The target is the molybdopterin synthase sulfur carrier subunit from Brockia lithotrophica.

Target sequence: MSASSVRVRLFSAVAERVGAREVEVPYREGITVGEIRSALAERYPEARDLWEVSAFAVDEAYASDEDPVSPGSLVAVIPPVSGG

Starting nanobody, numbered sequentially along the chain: QVQLQESGGGLVQAGGSLRLSCKASGISVSRYLMTWYRQAPGKERELVALILGSGYTYTVDSVKGRFTISRDNVQNTVYLEMNNLKPEDTAVYYCNALSLRTGDEYWGQGTQVTVSS

Structure prediction before any mutation:
Amino acid sequence: MSASSVRVRLFSAVAERVGAREVEVPYREGITVGEIRSALAERYPEARDLWEVSAFAVDEAYASDEDPVSPGSLVAVIPPVSGG
Amino acid sequence: QVQLQESGGGLVQAGGSLRLSCKASGISVSRYLMTWYRQAPGKERELVALILGSGYTYTVDSVKGRFTISRDNVQNTVYLEMNNLKPEDTAVYYCNALSLRTGDEYWGQGTQVTVSS
Repeated sequence: MSASSVRVRLFSAVAERVGAREVEVPYREGITVGEIRSALAERYPEARDLWEVSAFAVDEAYASDEDPVSPGSLVAVIPPVSGG
Repeated sequence: QVQLQESGGGLVQAGGSLRLSCKASGISVSRYLMTWYRQAPGKERELVALILGSGYTYTVDSVKGRFTISRDNVQNTVYLEMNNLKPEDTAVYYCNALSLRTGDEYWGQGTQVTVSS
């Protein structure tokens, strides 16, 4: 059985800092958005100022850190708008 | 047979306004992450604004306060209202639909926006 992963689509400044528009996080049963956020922060320290403040979206909605992520789904990471 | 058809582009003077439309068929815009991108000559395509199925919106800093993304679920259409246009907004504007459930992604053909000084 092949290991599955969570695909993560990166937008705007997050994508620029990481140098990619999509990355993968290893899936495990019951993985949450918060665990994905933490994994990205460890793996991509070049964007460390953005991981905690970016919105994570799953299934067409803004997700909380406690929300589980299904295998094969796509997670979007959207940085915050800057203040005026 | 998913189709995204952009319209509403054209030539406009600086300071003017345009409203772009992206009419979708084969998908429901409320079930996709809908995004406007733009590409100026000689430059890479860049994000302008997006709207989640839930209604959450994001607009990049360079157009914040001037551009607004919105959606009409009955017309199955996404809009980009562009105000106070500047010559640097000149680009081909593309509509994109991305399913966060499957990763399926669709692009429109683009509509040209040209802002003269």

All structures and binding effects described here are predicted by computation rather than measured in a lab.

## Mutant 1: Leu52 and Leu100

The binder's edits are Leu52 to Asn in CDR2 and Leu100 to Thr in CDR3. The mutant is predicted to associate far less readily than the parent sequence, meaning the best design so far, here the starting nanobody.

Leu52 rests on target Ala57 and Ala61, and Leu100 sits among target Ala57, Val58, Leu74 and Ala76. The mutant has no reliable bound structure, plausibly because polar side chains suit this hydrophobic patch poorly. Neither edit is kept.

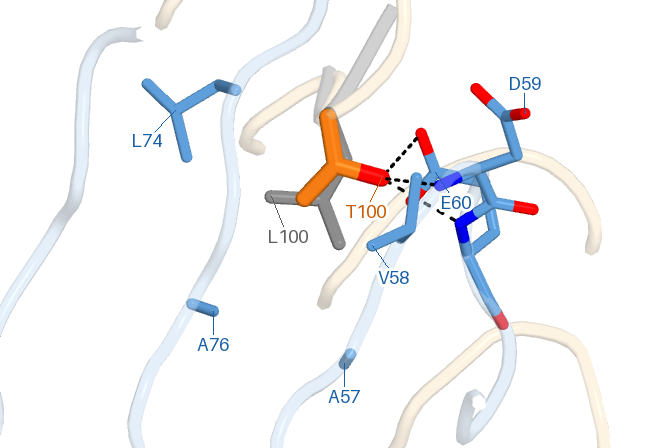
Leu100 to Thr, with the old side chain gray, the new one orange, and target residues including Ala57, Leu74 and Ala76 blue. In every panel, a dashed line is a polar contact in that particular model; the text counts only contacts that most of the models share.

## Mutant 2: Tyr32 and Gly53

The short version for Tyr32 to Lys in CDR1 with Gly53 to His in CDR2: worse predicted binding.

Tyr32 only grazes target Glu60, whereas Gly53 shares a backbone-to-backbone hydrogen bond with it. A side chain at 53 may crowd that close approach, though the mutant's placement is uncertain. The parent sequence stays.

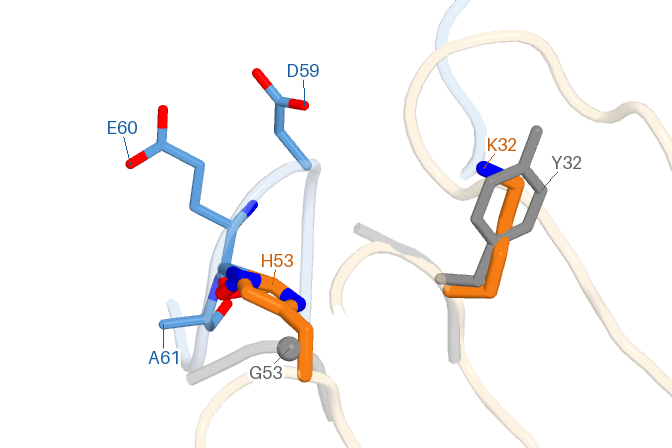
Gly53 to His and Tyr32 to Lys beside target Asp59, Glu60 and Ala61.

## Mutant 3: Arg31 and Leu100

The binder bearing Arg31 to Trp in CDR1 and Leu100 to Asn is predicted to engage the target far less tightly than the parent sequence does.

Arg31 lies against target Glu60, so tryptophan removes a positive charge beside an acid. Asparagine puts an amide where Leu100 meets nonpolar groups. Either could explain why no convincing complex emerges, and both are dropped.

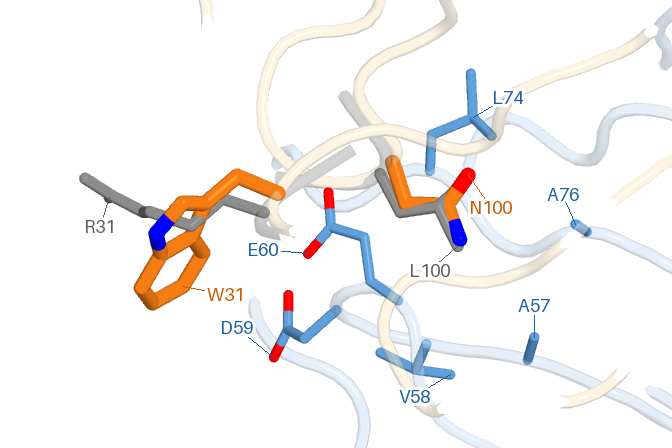
Leu100 to Asn and Arg31 to Trp near target Ala57, Glu60 and Leu74.

## Mutant 4: Tyr58 and Leu100

Tyr58 to Phe in CDR2 comes with Leu100 to Tyr. The computed effect is strongly unfavorable for binding, so the parent sequence stands.

Tyr58 hydrogen-bonds to target Ser12 and leans on target Ile78, Pro79 and Val81. Phenylalanine keeps the ring without the hydroxyl, while tyrosine may be too bulky for Leu100's niche. There is no dependable structure to check this against.

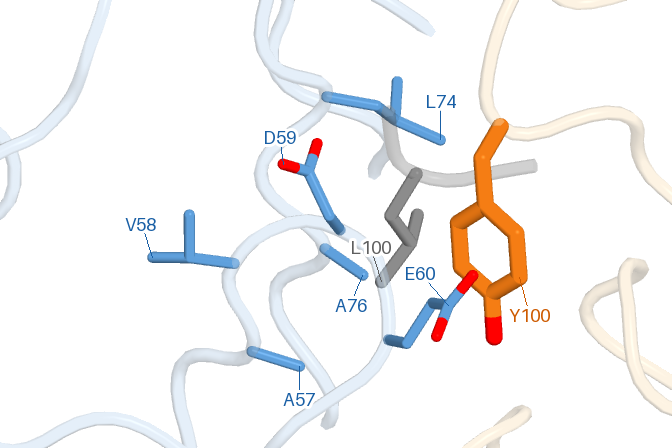
Leu100 to Tyr among target Ala57, Val58, Leu74 and Ala76.

## Mutant 5: Leu100 and Arg101

With Leu100 to Arg and Arg101 to His, both in CDR3, the mutant is expected to associate far less readily than the parent sequence.

Arg101 contacts target Asp59 and forms a salt bridge with target Glu60, which a mostly neutral histidine is unlikely to maintain. Arg100 would also bring charge into the hydrophobic patch. The binding geometry is unresolved, and the pair is discarded.

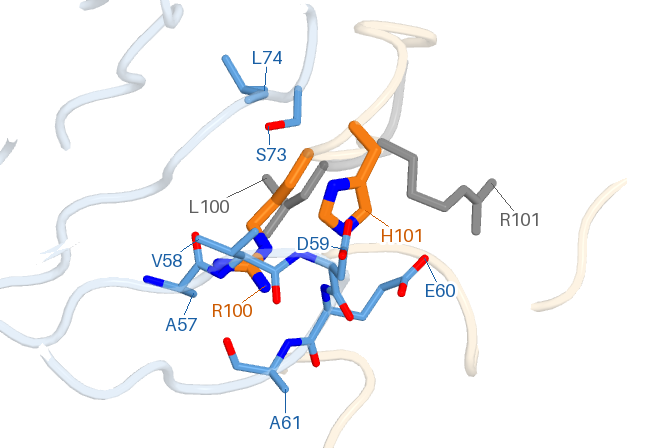
Leu100 to Arg and Arg101 to His, overlaid on the parent's pose near target Asp59, Glu60 and Leu74.

## Mutant 6: Gly103 and Glu105

For the CDR3 edits Gly103 to Tyr and Glu105 to Gly, the prediction in short is much worse binding.

Gly103 skims target Arg7 and Leu74, and Glu105 forms a salt bridge with target Arg9. Removing that charge pair or forcing a ring into the loop could be why the mutant cannot be placed reliably. Neither edit carries forward.

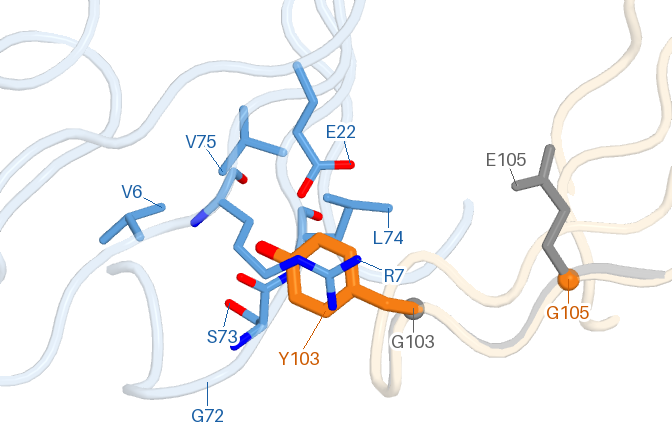
Gly103 to Tyr and Glu105 to Gly, overlaid on the parent's pose near target Arg7, Gly72 and Leu74.

## Mutant 7: Tyr58 and Glu105

The binder carrying Tyr58 to Ile and Glu105 to Leu is modelled as engaging far less tightly than the parent sequence, which stays.

Isoleucine cannot make Tyr58's hydrogen bond to target Ser12, nor can leucine pair with target Arg9, and no clear binding mode appears. Two poor results without Glu105 suggest its charge matters, though both involve a second edit.

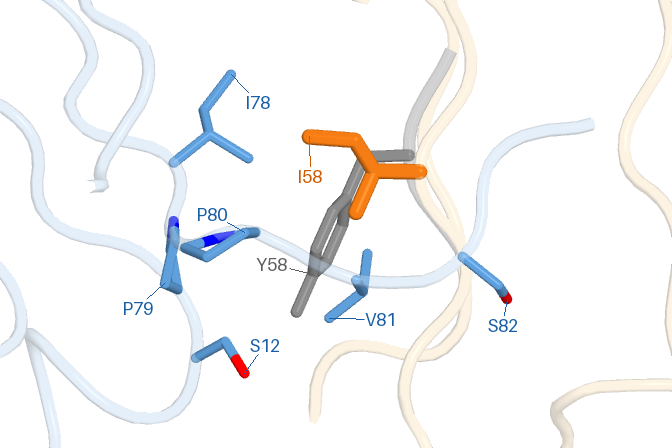
Tyr58 to Ile near target Ser12, Ile78, Pro79 and Val81.

## Mutant 8: Arg31 and Tyr56

Arg31 to Asn is paired with Tyr56 to Trp in CDR2. The predicted effect is favorable for binding, and this mutant becomes the parent sequence.

Tyr56 rests on target Ile78, and the larger tryptophan also reaches target Ala55. Asn31 only brushes target Glu60, which now hydrogen-bonds to the backbones of binder Leu33 and Leu100 and presses against the latter. Binder Tyr58 loses its packing against target Ser12. Wider nonpolar coverage and a better-seated Glu60 are both plausible contributors.

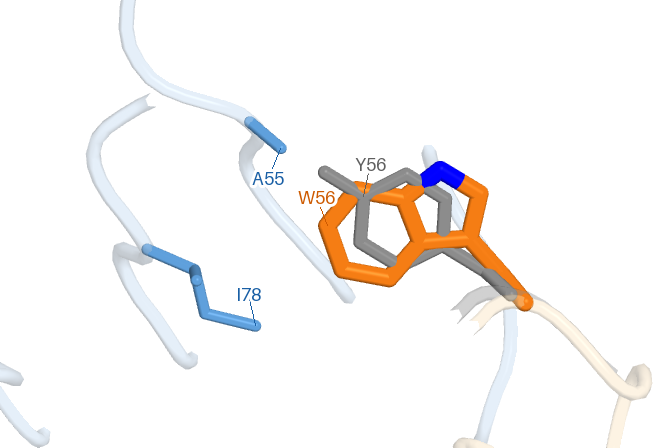
Tyr56 to Trp beside target Ala55 and Ile78.

## Mutant 9: Tyr32 and Ser54

With Tyr32 to Asn and the CDR2 edit Ser54 to Asp, the mutant is predicted to associate more readily than the parent sequence. Both edits carry forward.

Position 32 stays marginal to target Glu60. Asp54 retains serine's backbone bond to that residue and its contact with target Ala61, and adds a hydrogen bond to the backbone of target Tyr62. Binder Leu52 now also touches Tyr62, and binder Arg101 gains hydrogen bonds to target Asp59 and Glu60. A carboxylate is a good partner for a backbone NH, which may help, but the edits are not tested separately.

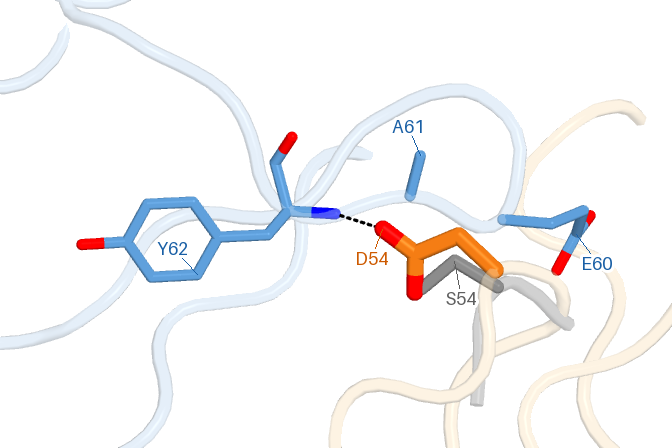
Ser54 to Asp beside target Glu60, Ala61 and Tyr62.

## Mutant 10: Tyr58 and Ser99

The short version for Tyr58 to His with Ser99 to Val in CDR3: much worse predicted binding, and neither is kept.

In the parent sequence Tyr58 covers target Ile78, Pro79 and Pro80, of which histidine retains only Ile78. Val99 loses serine's light touch on target Glu60 and Leu74. Although binder Leu47 gains contact with target Phe11, the backbone bonds from binder Leu33 and Leu100 to Glu60 disappear. The branched valine may be distorting CDR3.

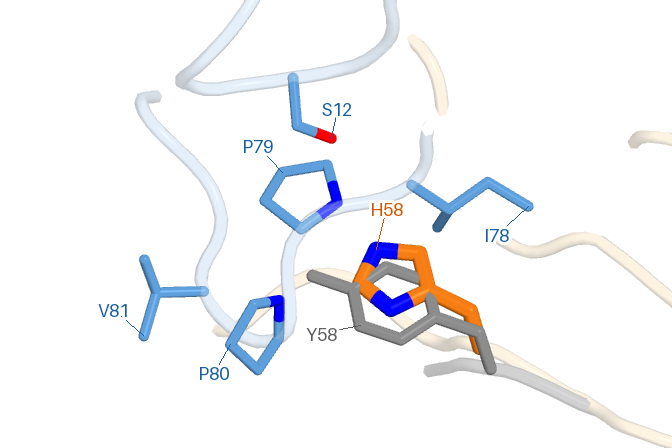
Tyr58 to His near target Ile78, Pro79 and Pro80.

## Mutant 11: Asn32 and Tyr58

The binder bearing Asn32 to Tyr and Tyr58 to Ser is expected to engage about as tightly as the parent sequence, which is retained.

Either residue at 32 scarcely reaches target Glu60. Ser58 gives up the ring's packing and merely skims target Ile78 and Val81, while binder Thr102 gains a backbone hydrogen bond to target Arg7. Unless something offsets its loss, the ring at 58 appears dispensable.

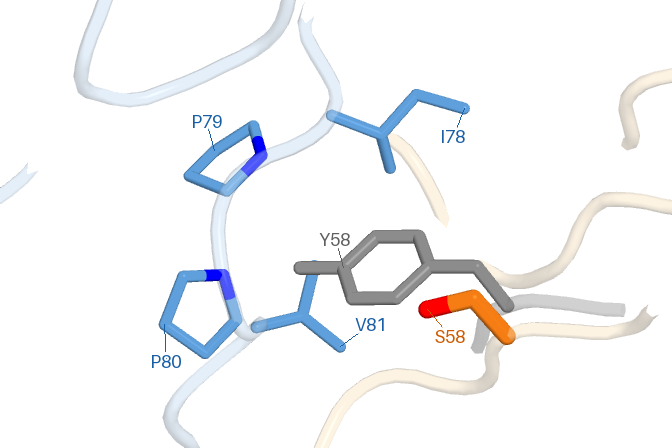
Tyr58 to Ser near target Ile78, Pro79, Pro80 and Val81.

## Mutant 12: Leu33 and Leu52

Leu33 to Pro in CDR1 and Leu52 to Val together have a strongly unfavorable computed effect on binding.

Leu33 touches target Phe11 and bonds through its backbone to target Glu60, and proline has no backbone NH to donate. Valine may be too short to span target Ala57, Glu60, Ala61 and Tyr62 as Leu52 does. No trustworthy complex results, and the parent sequence stays.

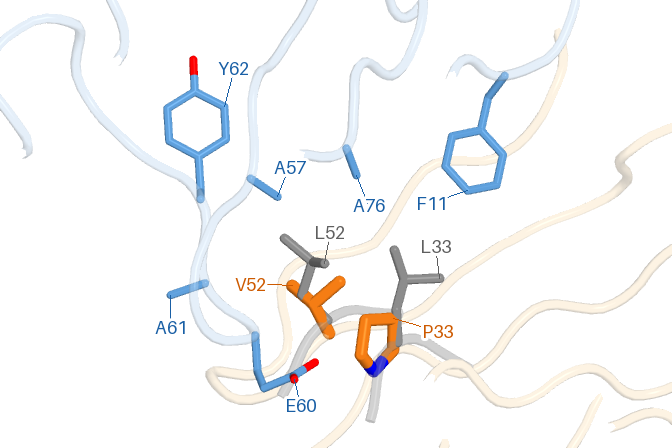
Leu52 to Val and Leu33 to Pro, overlaid on the parent's pose near target Phe11, Ala57 and Glu60.

## Mutant 13: Leu98 and Arg101

After Leu98 to Val and Arg101 to Ile in CDR3, the mutant is predicted to associate far less readily than the parent sequence.

Leu98's packing against target Arg9 and Leu74 fades to a graze with the shorter valine. Ile101 loses arginine's salt bridge and hydrogen bonds at target Asp59 and Glu60, an acidic spot ill suited to a hydrocarbon. Both losses probably contribute, and the edits are dropped.

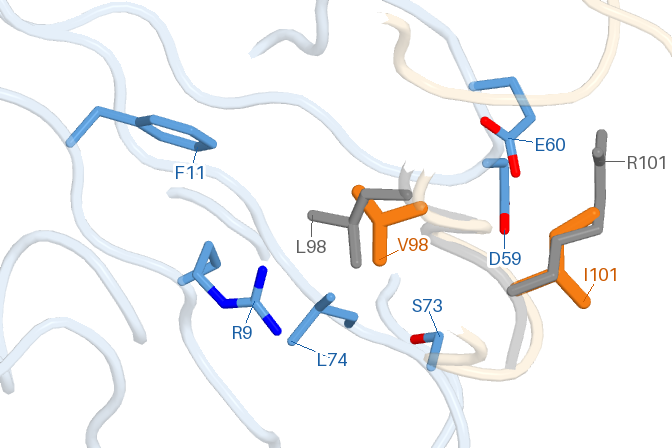
Arg101 to Ile and Leu98 to Val near target Arg9, Asp59, Glu60 and Leu74.

## Mutant 14: Leu52 and Arg101

For Leu52 to Phe with Arg101 to Leu, the prediction comes down to much worse binding.

Leucine cannot replace arginine's salt bridge to target Glu60, and phenylalanine may overfill the space beside target Ala57 and Ala61. The mutant's own contacts are too uncertain to read. The parent sequence is unchanged.

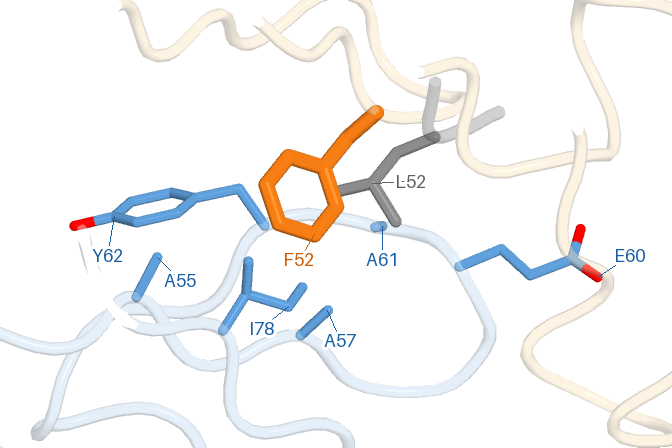
Leu52 to Phe near target Ala57, Ala61 and Tyr62.

## Mutant 15: Asn31 and Gly103

The binder with Asn31 to Ile and Gly103 to Gln is predicted to engage far less tightly than the parent sequence, and is set aside.

Where glycine hardly touches, Gln103 lies against target Arg7 and Leu74 and hydrogen-bonds to Arg7 and the backbone of target Gly72. Ile31 remains peripheral, binder Leu47 gains contact with target Phe11, and binder Leu33 loses its backbone bond to target Glu60. That loss may matter, but the contacts alone do not explain so large a drop.

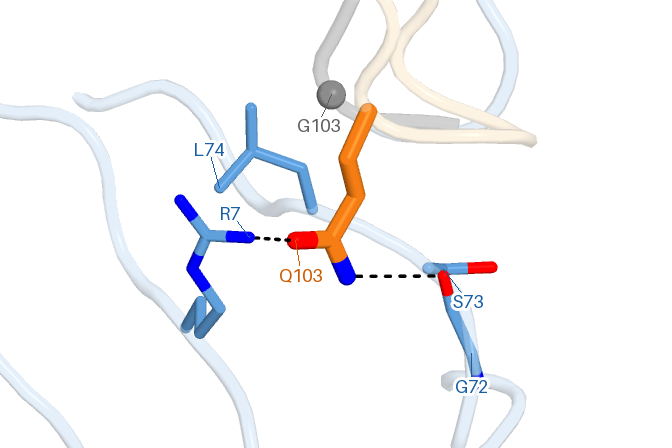
Gly103 to Gln beside target Arg7, Gly72, Ser73 and Leu74.

## Mutant 16: Gly53 and Leu100

Gly53 to Asp comes with Leu100 to Phe, and the modelled effect is strongly unfavorable for binding.

Aspartate would put negative charge beside target Glu60. Phenylalanine is hydrophobic, but may fit less well than leucine between target Ala57 and Leu74. The mutant finds no well-defined position on the target, and neither edit is kept.

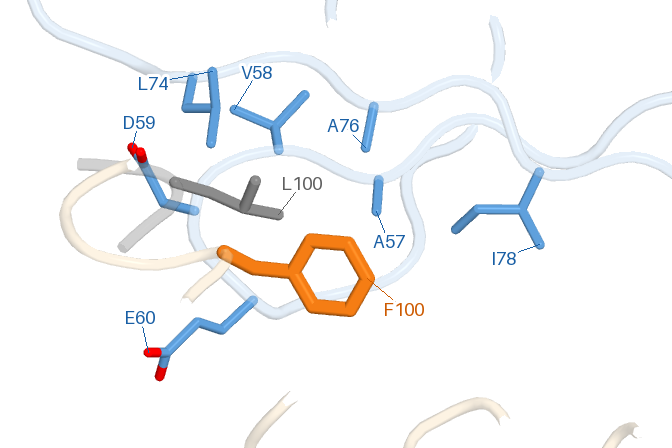
Leu100 to Phe among target Ala57, Val58, Leu74 and Ala76.

## Mutant 17: Leu52 and Asp54

With Leu52 to Asp and Asp54 to Ile, the mutant is expected to associate far less readily than the parent sequence, which stands.

Asp52 would replace nonpolar packing with an acid next to target Glu60, and isoleucine's side chain cannot bond to the backbone of target Tyr62. With no reliable structure, both explanations are inferences.

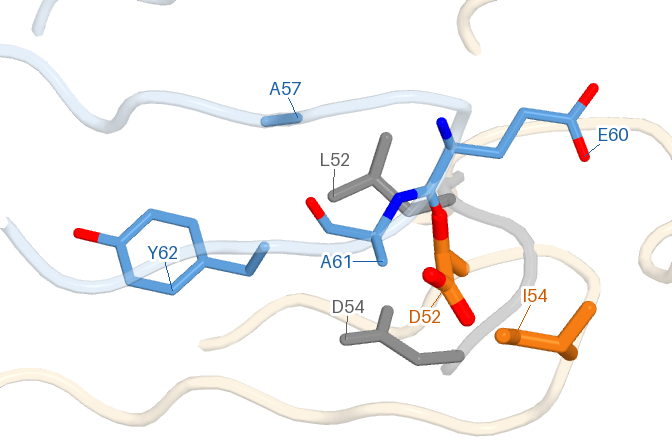
Leu52 to Asp and Asp54 to Ile near target Ala57, Glu60, Ala61 and Tyr62.

## Mutant 18: Asn32 and Leu100

The short version for Asn32 to Arg with Leu100 to Asn: much worse predicted binding, so both are discarded.

Asn32 has little contact with the target, whereas Leu100 occupies the hydrophobic patch. As in mutant 3, which has a different partner edit, no credible complex forms with Asn100. Losing the leucine is therefore the likelier cause.

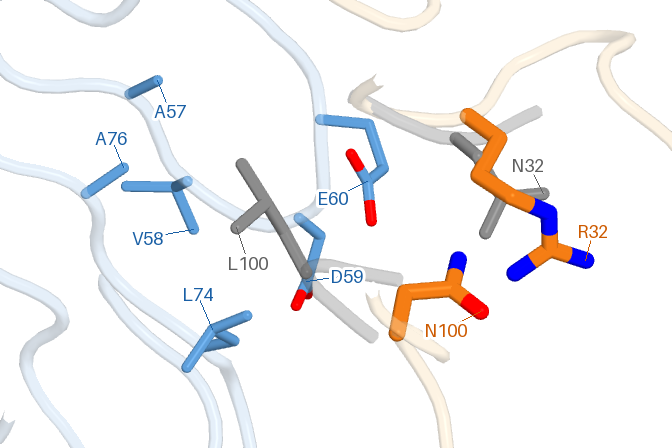
Leu100 to Asn and Asn32 to Arg near target Ala57, Glu60 and Leu74.

## Mutant 19: Asn31 and Tyr58

The binder bearing Asn31 to His and Tyr58 to Met is predicted to engage about as tightly as the parent sequence, which is kept.

His31, like asparagine, only brushes target Glu60. Met58 holds on to target Ile78 but lets go of Pro79 and Pro80. Binder Leu47 gains contact with target Phe11, and binder Arg101 loses its bond to the backbone of target Asp59. Covering the two prolines again seems optional.

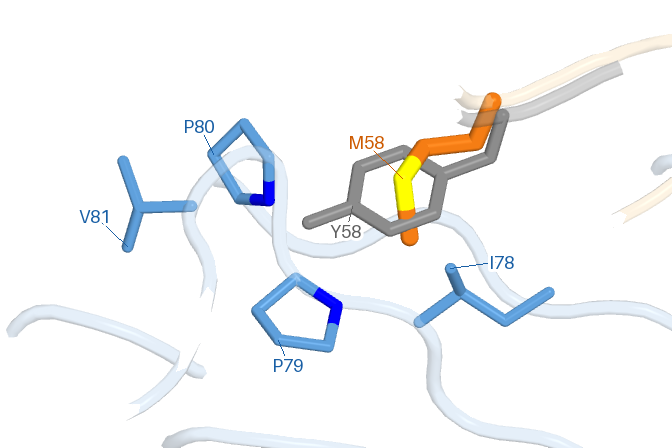
Tyr58 to Met near target Ile78, Pro79 and Pro80.

## The best design and what the target wants

The best design overall is mutant 9, which carries Arg31 to Asn, Tyr32 to Asn, Ser54 to Asp and Tyr56 to Trp. Its predicted binding is far better than the starting nanobody's, and its interface is modelled with moderate confidence.

Final sequence: QVQLQESGGGLVQAGGSLRLSCKASGISVSNNLMTWYRQAPGKERELVALILGDGWTYTVDSVKGRFTISRDNVQNTVYLEMNNLKPEDTAVYYCNALSLRTGDEYWGQGTQVTVSS

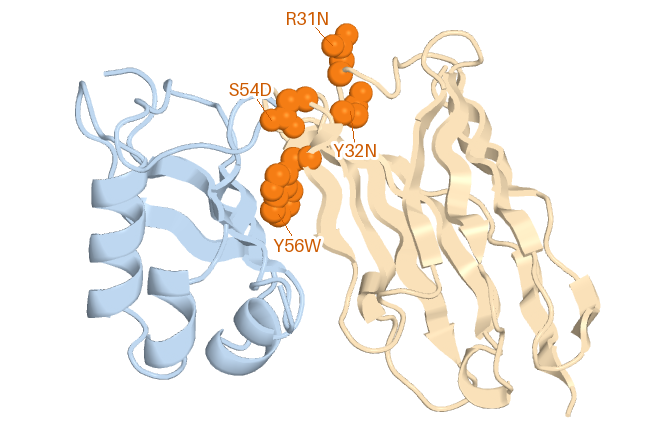
The final complex, with the target pale blue, the binder pale orange and side chains that differ from the start as orange spheres.

The predictions favor a binder that surrounds target Glu60 with hydrogen bonds, made by the backbones of binder residues 33, 53, 54, 100 and 101, and covers the neighboring strands with nonpolar side chains. Because every mutant has two edits, preferences at single positions are inferred.

The strongest case is for binder Leu100, against target Ala57, Val58, Leu74 and Ala76: every mutant with a polar, charged or aromatic replacement fares far worse. Leucine is also favored at binder positions 52, 33 and 98. In CDR2, the predictions favor glycine at 53, aspartate at 54 to bond with the backbone of target Tyr62, and tryptophan at 56 over target Ala55 and Ile78. In CDR3 they favor complementary charges, with Arg101 facing target Asp59 and Glu60, and Glu105 facing target Arg9 and Arg21.

Binder positions 31, 32 and 58 appear to tolerate some variation. The changes to avoid are those that resize the core leucines or make them polar, remove the salt bridges, or disturb the backbone bonds to target Glu60. Larger side chains at binder Gly53, Ser99 and Gly103 also accompany worse predicted binding, even where they add contacts.